# Tuning a nanobody against an IrrE N-terminal-like domain

The target is an IrrE N-terminal-like domain-containing protein from Erysipelotrichaceae.

Target sequence: MGFEDFCRQNNICVTRCCLPKTTKGLCYLLEDTYYVLLNWNYSIEVNKQSLKHELIHILKNHFNTDISSEDDCEKEVDMIMPYADQYLQDYGINME

Starting nanobody, numbered sequentially along the chain: EVQLVESGGGLVQAGGSLRLSCVASGILDDKKPMAWYRQPPGNERDWVATIFLDITFSADSVKGRFTVSRDNAKNTLYLQMNSLEPEDTATYYCWDNNRRIWGQGTLVTVSS

Backbone model:
Amino acid sequence: MGFEDFCRQNNICVTRCCLPKTTKGLCYLLEDTYYVLLNWNYSIEVNKQSLKHELIHILKNHFNTDISSEDDCEKEVDMIMPYADQYLQDYGINME
Amino acid sequence: EVQLVESGGGLVQAGGSLRLSCVASGILDDKKPMAWYRQPPGNERDWVATIFLDITFSADSVKGRFTVSRDNAKNTLYLQMNSLEPEDTATYYCWDNNRRIWGQGTLVTVSS
């Protein structure tokens, strides 16, 4: 399944726009849709990494639980990031 | 086909306020970002503020002084500019992120 099909099936909208210099990307959950904003001021390669980071948050259900802290969620994603491509591929997501 | 028309620019004294408007000829969608940029004379176009839904982001240079908002019923994006400084002198442009279009710009001149 391609990335675009995955996003469509999971209500994920990705766009690039200008954000503050210290913000590479953001994700918001609103009315069952995940909105991923990627900062235009960073390279495509940084944007790809930011996107993978946010997708892992979504797959780990970090937006639908009140139990985990923000720090714990970021720590979990940080542990997965070195293997992000394999992790996403196991969910059928091809970022290429 | 969709056009953006900025208005509300003009001459204002330092410390003053001004409200810019950007009217779109098509329907605005809260779920698509829109932004304000500005181009000071002889300089590159600089980002000012972005709005997405009711969430706003601003450049450090205008934070606390400028507020971006939108009125979807009027297909209009606003920029409220307070505590204006001569360094805010620029042509201000509306940007529709989804359509990748600019408005024509409106000139703001802040006198000392």

Every structure and binding verdict here comes from calculation, and none from measurement.

## CDR2 and the surface around target Y28

The starting nanobody is the reference until a candidate beats it. Its CDR2 residue F57 lies against target L19, P20, L26 and Y28. What does the larger ring of F57W do?

Prediction: Binding is improved, and this candidate becomes the reference. Tryptophan keeps all of those partners and reaches target L37, probably covering more of this hydrophobic patch.

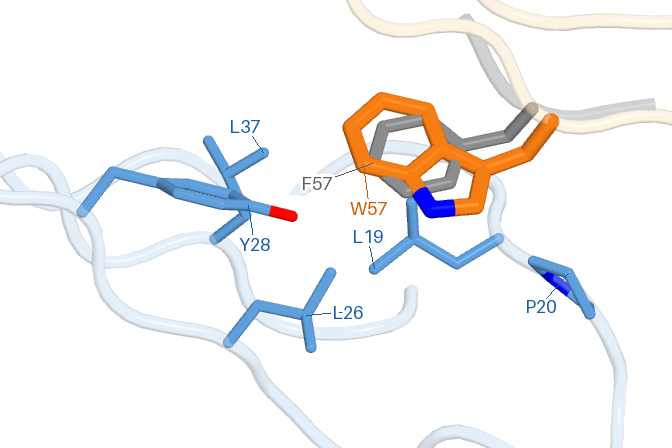
F57W beside target L19, P20, L26, Y28 and L37, with the old side chain gray, the new one orange and target residues blue. Only one of the repeated predictions is pictured each time, with dashes for its possible hydrogen bonds; a bond that most other predictions lack is treated as absent in the text.

D30E/W57F lengthens a CDR1 acid with no lasting target contact and restores phenylalanine on that patch. How does the pair fare?

Prediction: The calculation disfavors it. E30 finds no partner, and F57 falls short of target L37, although binder Y37 now meets target C18. The smaller ring is the likelier cause.

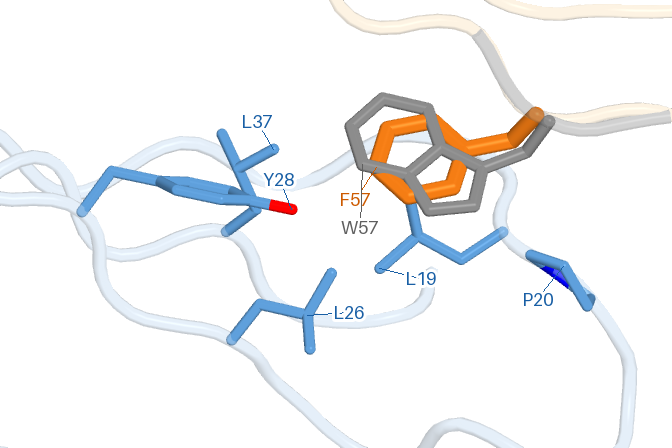
W57F with target L19, P20, L26, Y28 and L37.

Binder I55 rests on target Y28, which W57 also touches. Can I55M/W57I serve this surface with two aliphatic side chains?

Prediction: Binding is greatly reduced, and no reliable bound arrangement emerges. Losing the broad ring may be responsible, but this pair cannot separate the two mutations.

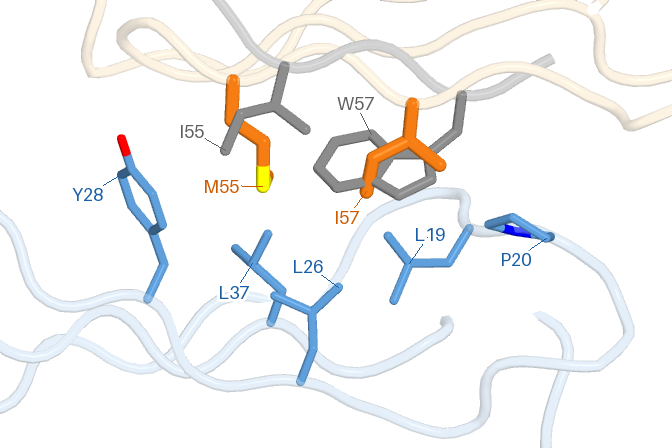
W57I and I55M with target L19, P20, L26, Y28 and L37.

I55L keeps the size of the side chain on target Y28 and moves only its branch point. Does that matter?

Prediction: Binding is reduced. L55 still touches target Y28 and binder L53 joins it, but W57 loses that contact. Isoleucine's shape may help its neighbors settle around the tyrosine.

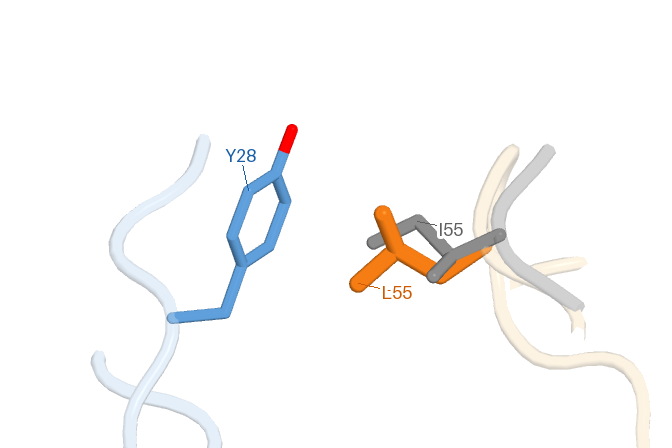
I55L with target Y28.

What does W57I do alone, replacing the ring that spans target L19, P20, L26, Y28 and L37?

Prediction: It is strongly disfavored, with no dependable placement on the target. This mutation is enough to account for the I55M/W57I result. Isoleucine is hydrophobic but probably too compact to cover the patch.

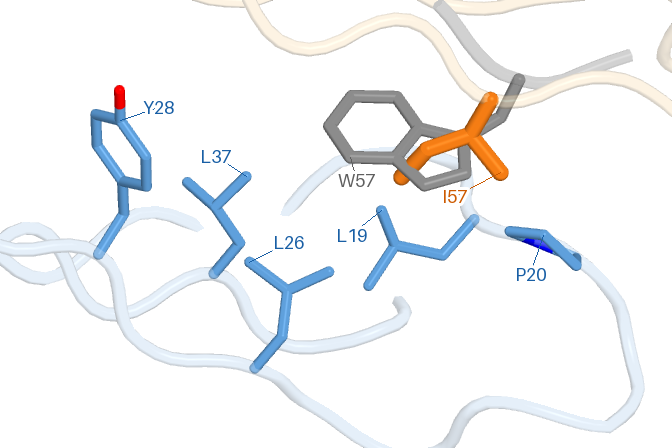
W57I with target L19, P20, L26, Y28 and L37.

Binder F52 sits against Y28, Y35 and L37 on the target's strands. Is there room for a polar amide, F52N?

Prediction: Binding is sharply reduced, and the modelled complex becomes uncertain. Asparagine likely offers too little nonpolar surface to replace a ring among two tyrosines and a leucine.

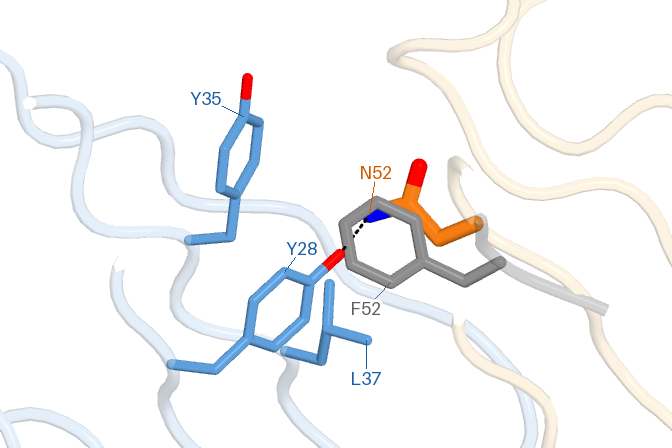
F52N with target Y28, Y35 and L37.

I55R/S58G puts a long, charged residue on target Y28 and removes a serine side chain that only grazes target P20. What follows?

Prediction: The candidate is disfavored. Both positions keep their contacts, and binder L53 gains target Y35. In CDR1, however, K31 leaves target Y35 and P33 leaves target T15. The binder seems to shift, though either mutation could be responsible.

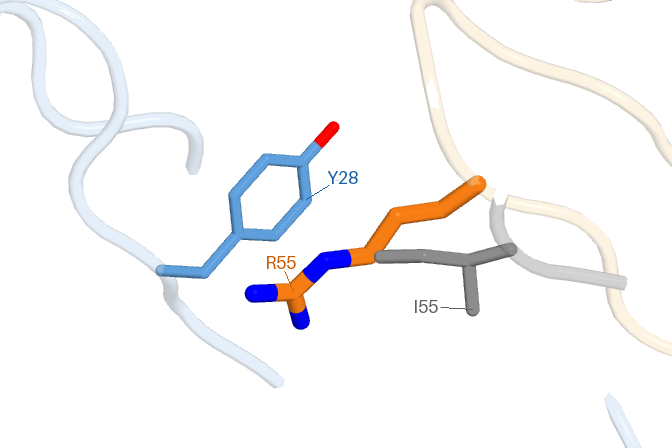
I55R with target Y28.

## CDR1 and CDR2 along the target's strands

Binder P33 lies on target T15 and C17, while L53 meets target L30. How does the interface respond to enlarging both with P33R/L53F?

Prediction: Binding is greatly reduced, with no trustworthy docking. Crowding is plausible, but the two positions cannot be judged separately here.

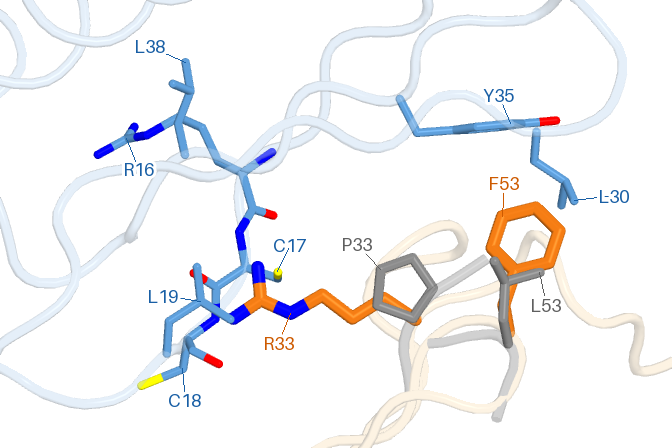
P33R/L53F laid onto the reference pose, with target R16, C17, C18, L19, L30, Y35 and L38.

Binder T50 forms a hydrogen bond to the backbone of target C18. What comes of T50V/L53M, which also puts a more flexible chain against target L30?

Prediction: The calculation strongly disfavors it and settles on no convincing complex. Valine resembles threonine in shape but lacks the hydroxyl, so a lost hydrogen bond is a reasonable suspect. L53M may contribute too.

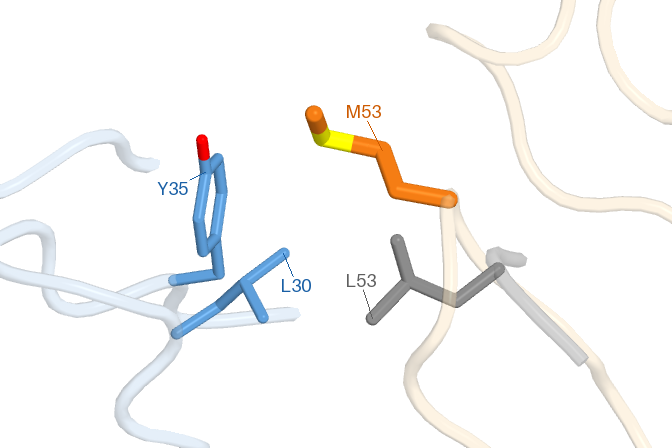
L53M with target L30 and Y35.

In the reference, binder K31 forms a salt bridge with target E31 and leans on target Y35, alongside F52 on target Y28, Y35 and L37. What about K31L/F52A?

Prediction: Binding is much reduced, and the binder's position is unresolved. The pair removes both a charge and a ring. Given F52N, losing the ring could well be sufficient.

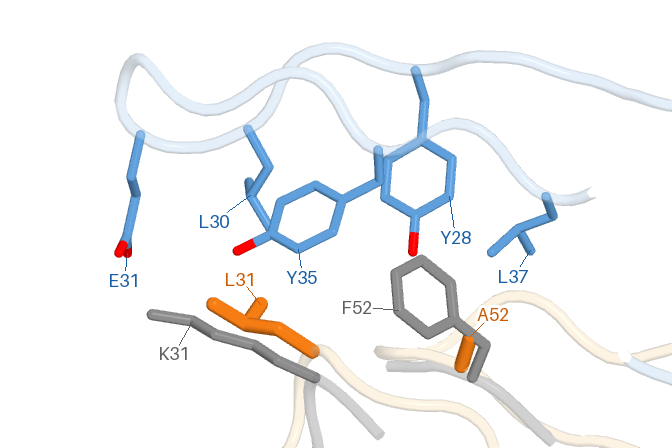
F52A and K31L with target Y28, L30, E31, Y35 and L37.

Do polar side chains suit the binder positions over target T15, C17 and L30? P33T/L53Q supplies a hydroxyl and an amide.

Prediction: This candidate is heavily disfavored and yields no credible bound structure. Burying polar groups without partners may be costly, and removing proline may loosen CDR1.

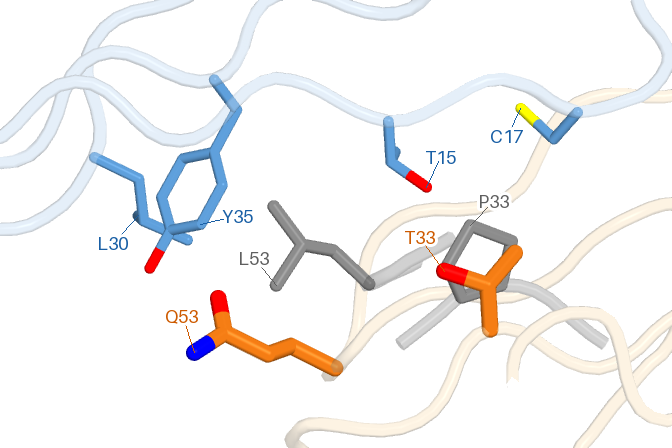
P33T and L53Q with target T15, C17, L30 and Y35.

P33A/I55P takes proline away from target T15 and C17 and introduces one in place of the isoleucine on target Y28. What is the effect?

Prediction: Binding is greatly reduced. A33 retains only target C17, and binder K31 loses target Y35. P55 still touches target Y28, while binder L53 gains both tyrosines. Thinner CDR1 packing or a constrained CDR2 backbone could explain the drop.

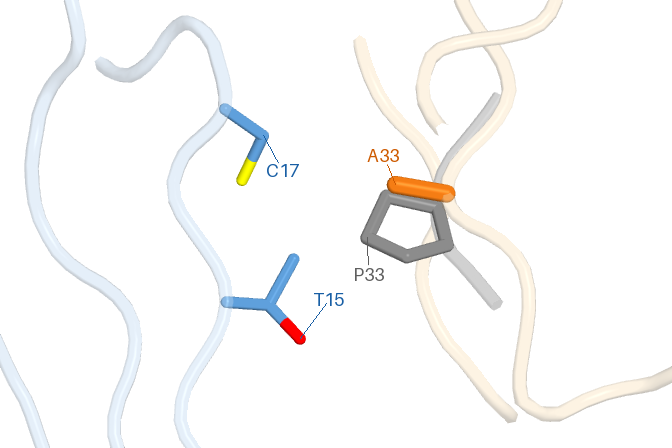
P33A with target T15 and C17.

K31R/P33I keeps a positive charge by target E31 and Y35 and places a branched hydrophobe over target T15 and C17. How does it compare?

Prediction: Binding is essentially unchanged, so the F57W design remains the reference. R31 keeps the salt bridge, reaches target L30 and adds a hydrogen bond to target Y35. I33 exchanges target T15 for L37, and binder Y37 meets target C18. Proline is evidently replaceable in this pairing, yet the added contacts bring no clear gain.

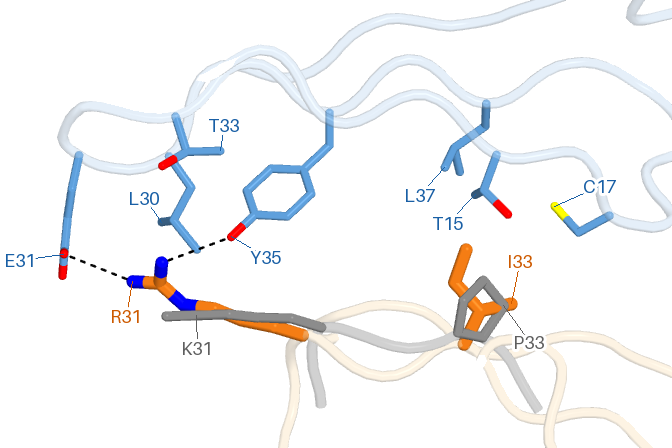
K31R and P33I with target T15, C17, L30, E31, T33, Y35 and L37.

## CDR3 and the strand carrying target R16

Binder N97 hydrogen-bonds to the backbone of target R16 and rests against target C17, while S58 brushes target P20. What happens when S58D/N97D makes both acidic?

Prediction: The pair is strongly disfavored. D58 has no lasting contact, and D97 only skims target T15 and R16. Aspartate lacks asparagine's side-chain hydrogen-bond donor, which may explain the lost bond. Extra negative charge may also sit poorly with this generally acidic target.

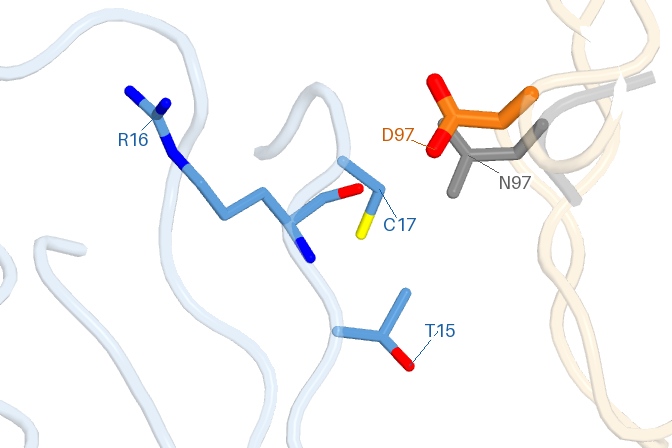
N97D with target T15, R16 and C17.

## CDR1 and CDR2 around target L30

L53A/W57F trims the leucine on target L30 and shrinks the ring on target L19, P20, L26, Y28 and L37. Where does that leave the design?

Prediction: Binding is improved, making this the new reference. A53 hardly meets target L30, but binder K31 and F52 now both lie against it, and F57 covers the whole patch, including target L37. Since phenylalanine at 57 restores the starting residue, the gain over the start belongs to L53A. The small side chain probably lets its neighbors approach more closely.

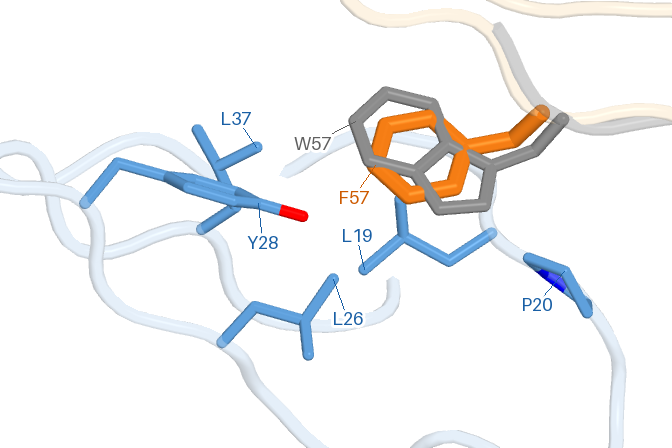
W57F with target L19, P20, L26, Y28 and L37.

Binder K31 now lies on target L30 and Y35, and F57 spans the patch from target L19 to L37. How does K31H/F57W do in this setting?

Prediction: The calculation disfavors it. H31 makes hydrogen bonds to target E31 and Y35, and binder D54 makes one to target Y28. However, W57 misses target Y28 and L37, binder F52 loses target L30, and P33 loses target T15. The new bonds seem not to repay the lost packing, though tryptophan's share is unclear.

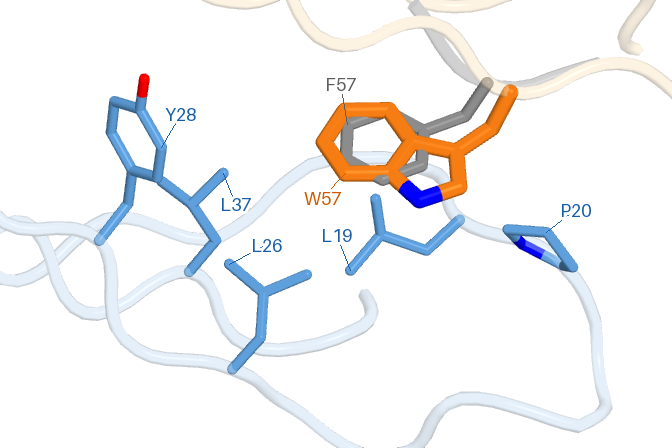
F57W with target L19, P20, L26, Y28 and L37.

K31H/K32H replaces the same lysine on target L30 and Y35, plus its neighbor, which lightly touches target C13. What do two histidines bring?

Prediction: Binding is reduced. H31 and binder D54 form the same hydrogen bonds as before, while H32 has no stable partner. Binder F52 again loses target L30, and F57 loses target Y28. The recurring pattern suggests that H31 draws the binder out of its closer fit, although it is never tested alone.

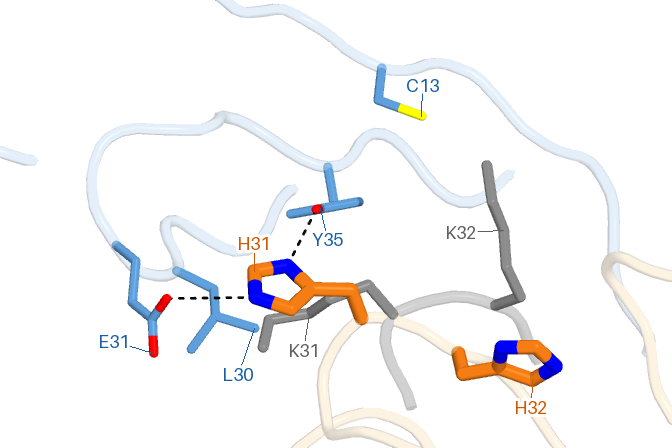
K31H and K32H with target C13, L30, E31 and Y35.

## CDR3 and target W40

Binder R100 lies against target W40, a common pairing of arginine with an aromatic ring. What does reversing the charge with R100D do?

Prediction: The mutation is disfavored. D100 makes no lasting target contact, and binder N97 slips off target C17. Either the missing arginine or the added acid could be the cause.

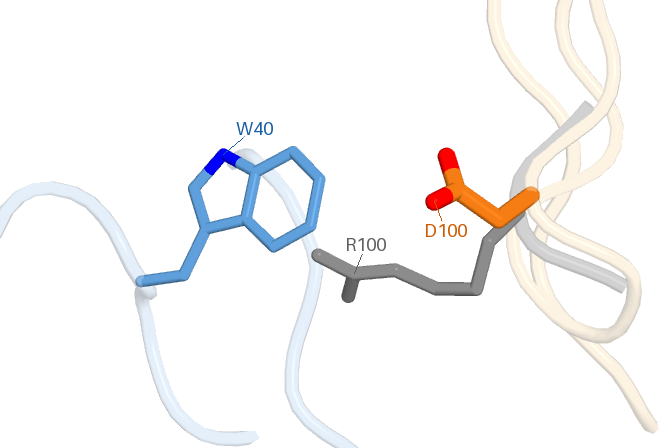
R100D with target W40.

And if R100G simply removes the side chain that touches target W40?

Prediction: Binding is about unchanged, and the reference stays. G100 also has no steady contact, so packing on target W40 appears dispensable. The aspartate's penalty more likely comes from its charge or its disturbance of N97.

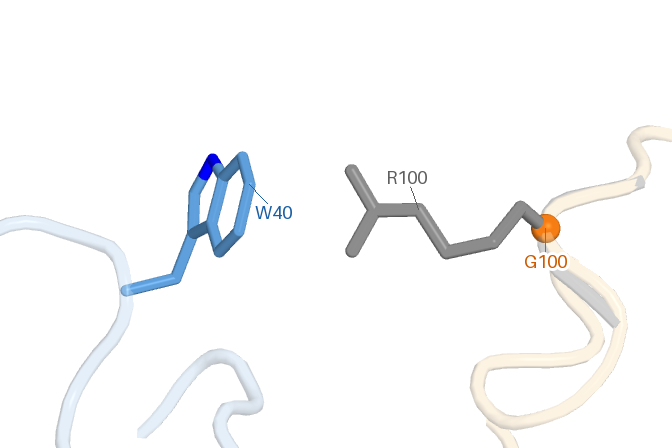
R100G with target W40.

## What this target wants from a binder

The best design is the L53A/W57F candidate, which differs from the start only by L53A. Its predicted binding is improved over the start, and the modelled interface carries moderate confidence.

Final sequence: EVQLVESGGGLVQAGGSLRLSCVASGILDDKKPMAWYRQPPGNERDWVATIFADITFSADSVKGRFTVSRDNAKNTLYLQMNSLEPEDTATYYCWDNNRRIWGQGTLVTVSS

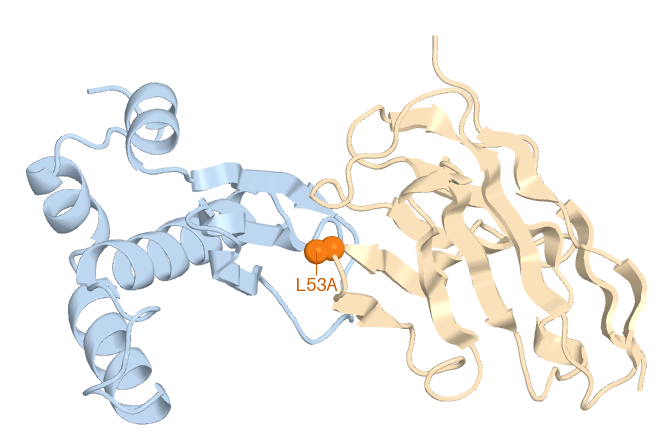
The final complex, with the target pale blue, the binder pale orange and the side chain that differs from the start shown as orange spheres.

The predictions favor two aromatic anchors in CDR2: F52 on target Y28, L30, Y35 and L37, and a ring at 57 on target L19, P20, L26, Y28 and L37. Tryptophan is preferred at 57 when 53 is leucine, but the best design pairs phenylalanine with a small alanine at 53. Isoleucine does best at 55, on target Y28.

In CDR1, the calculations favor keeping K31 by target L30 and Y35 and P33 over target T15 and C17, with arginine and isoleucine tolerated together in the one background tried. T50 and N97 hydrogen-bond to the backbone of target C18 and R16 and look worth keeping, though each is changed only within a pair. Framework W47 covers target C18, L19 and P20 and is untested, while position 100 can do without a side chain.

The predictions argue against removing either aromatic anchor or placing aspartate at 100 and, less certainly, against histidine at 31 or aspartate at 58 and 97. Throughout, they tend to favor close nonpolar packing over extra hydrogen bonds that displace it.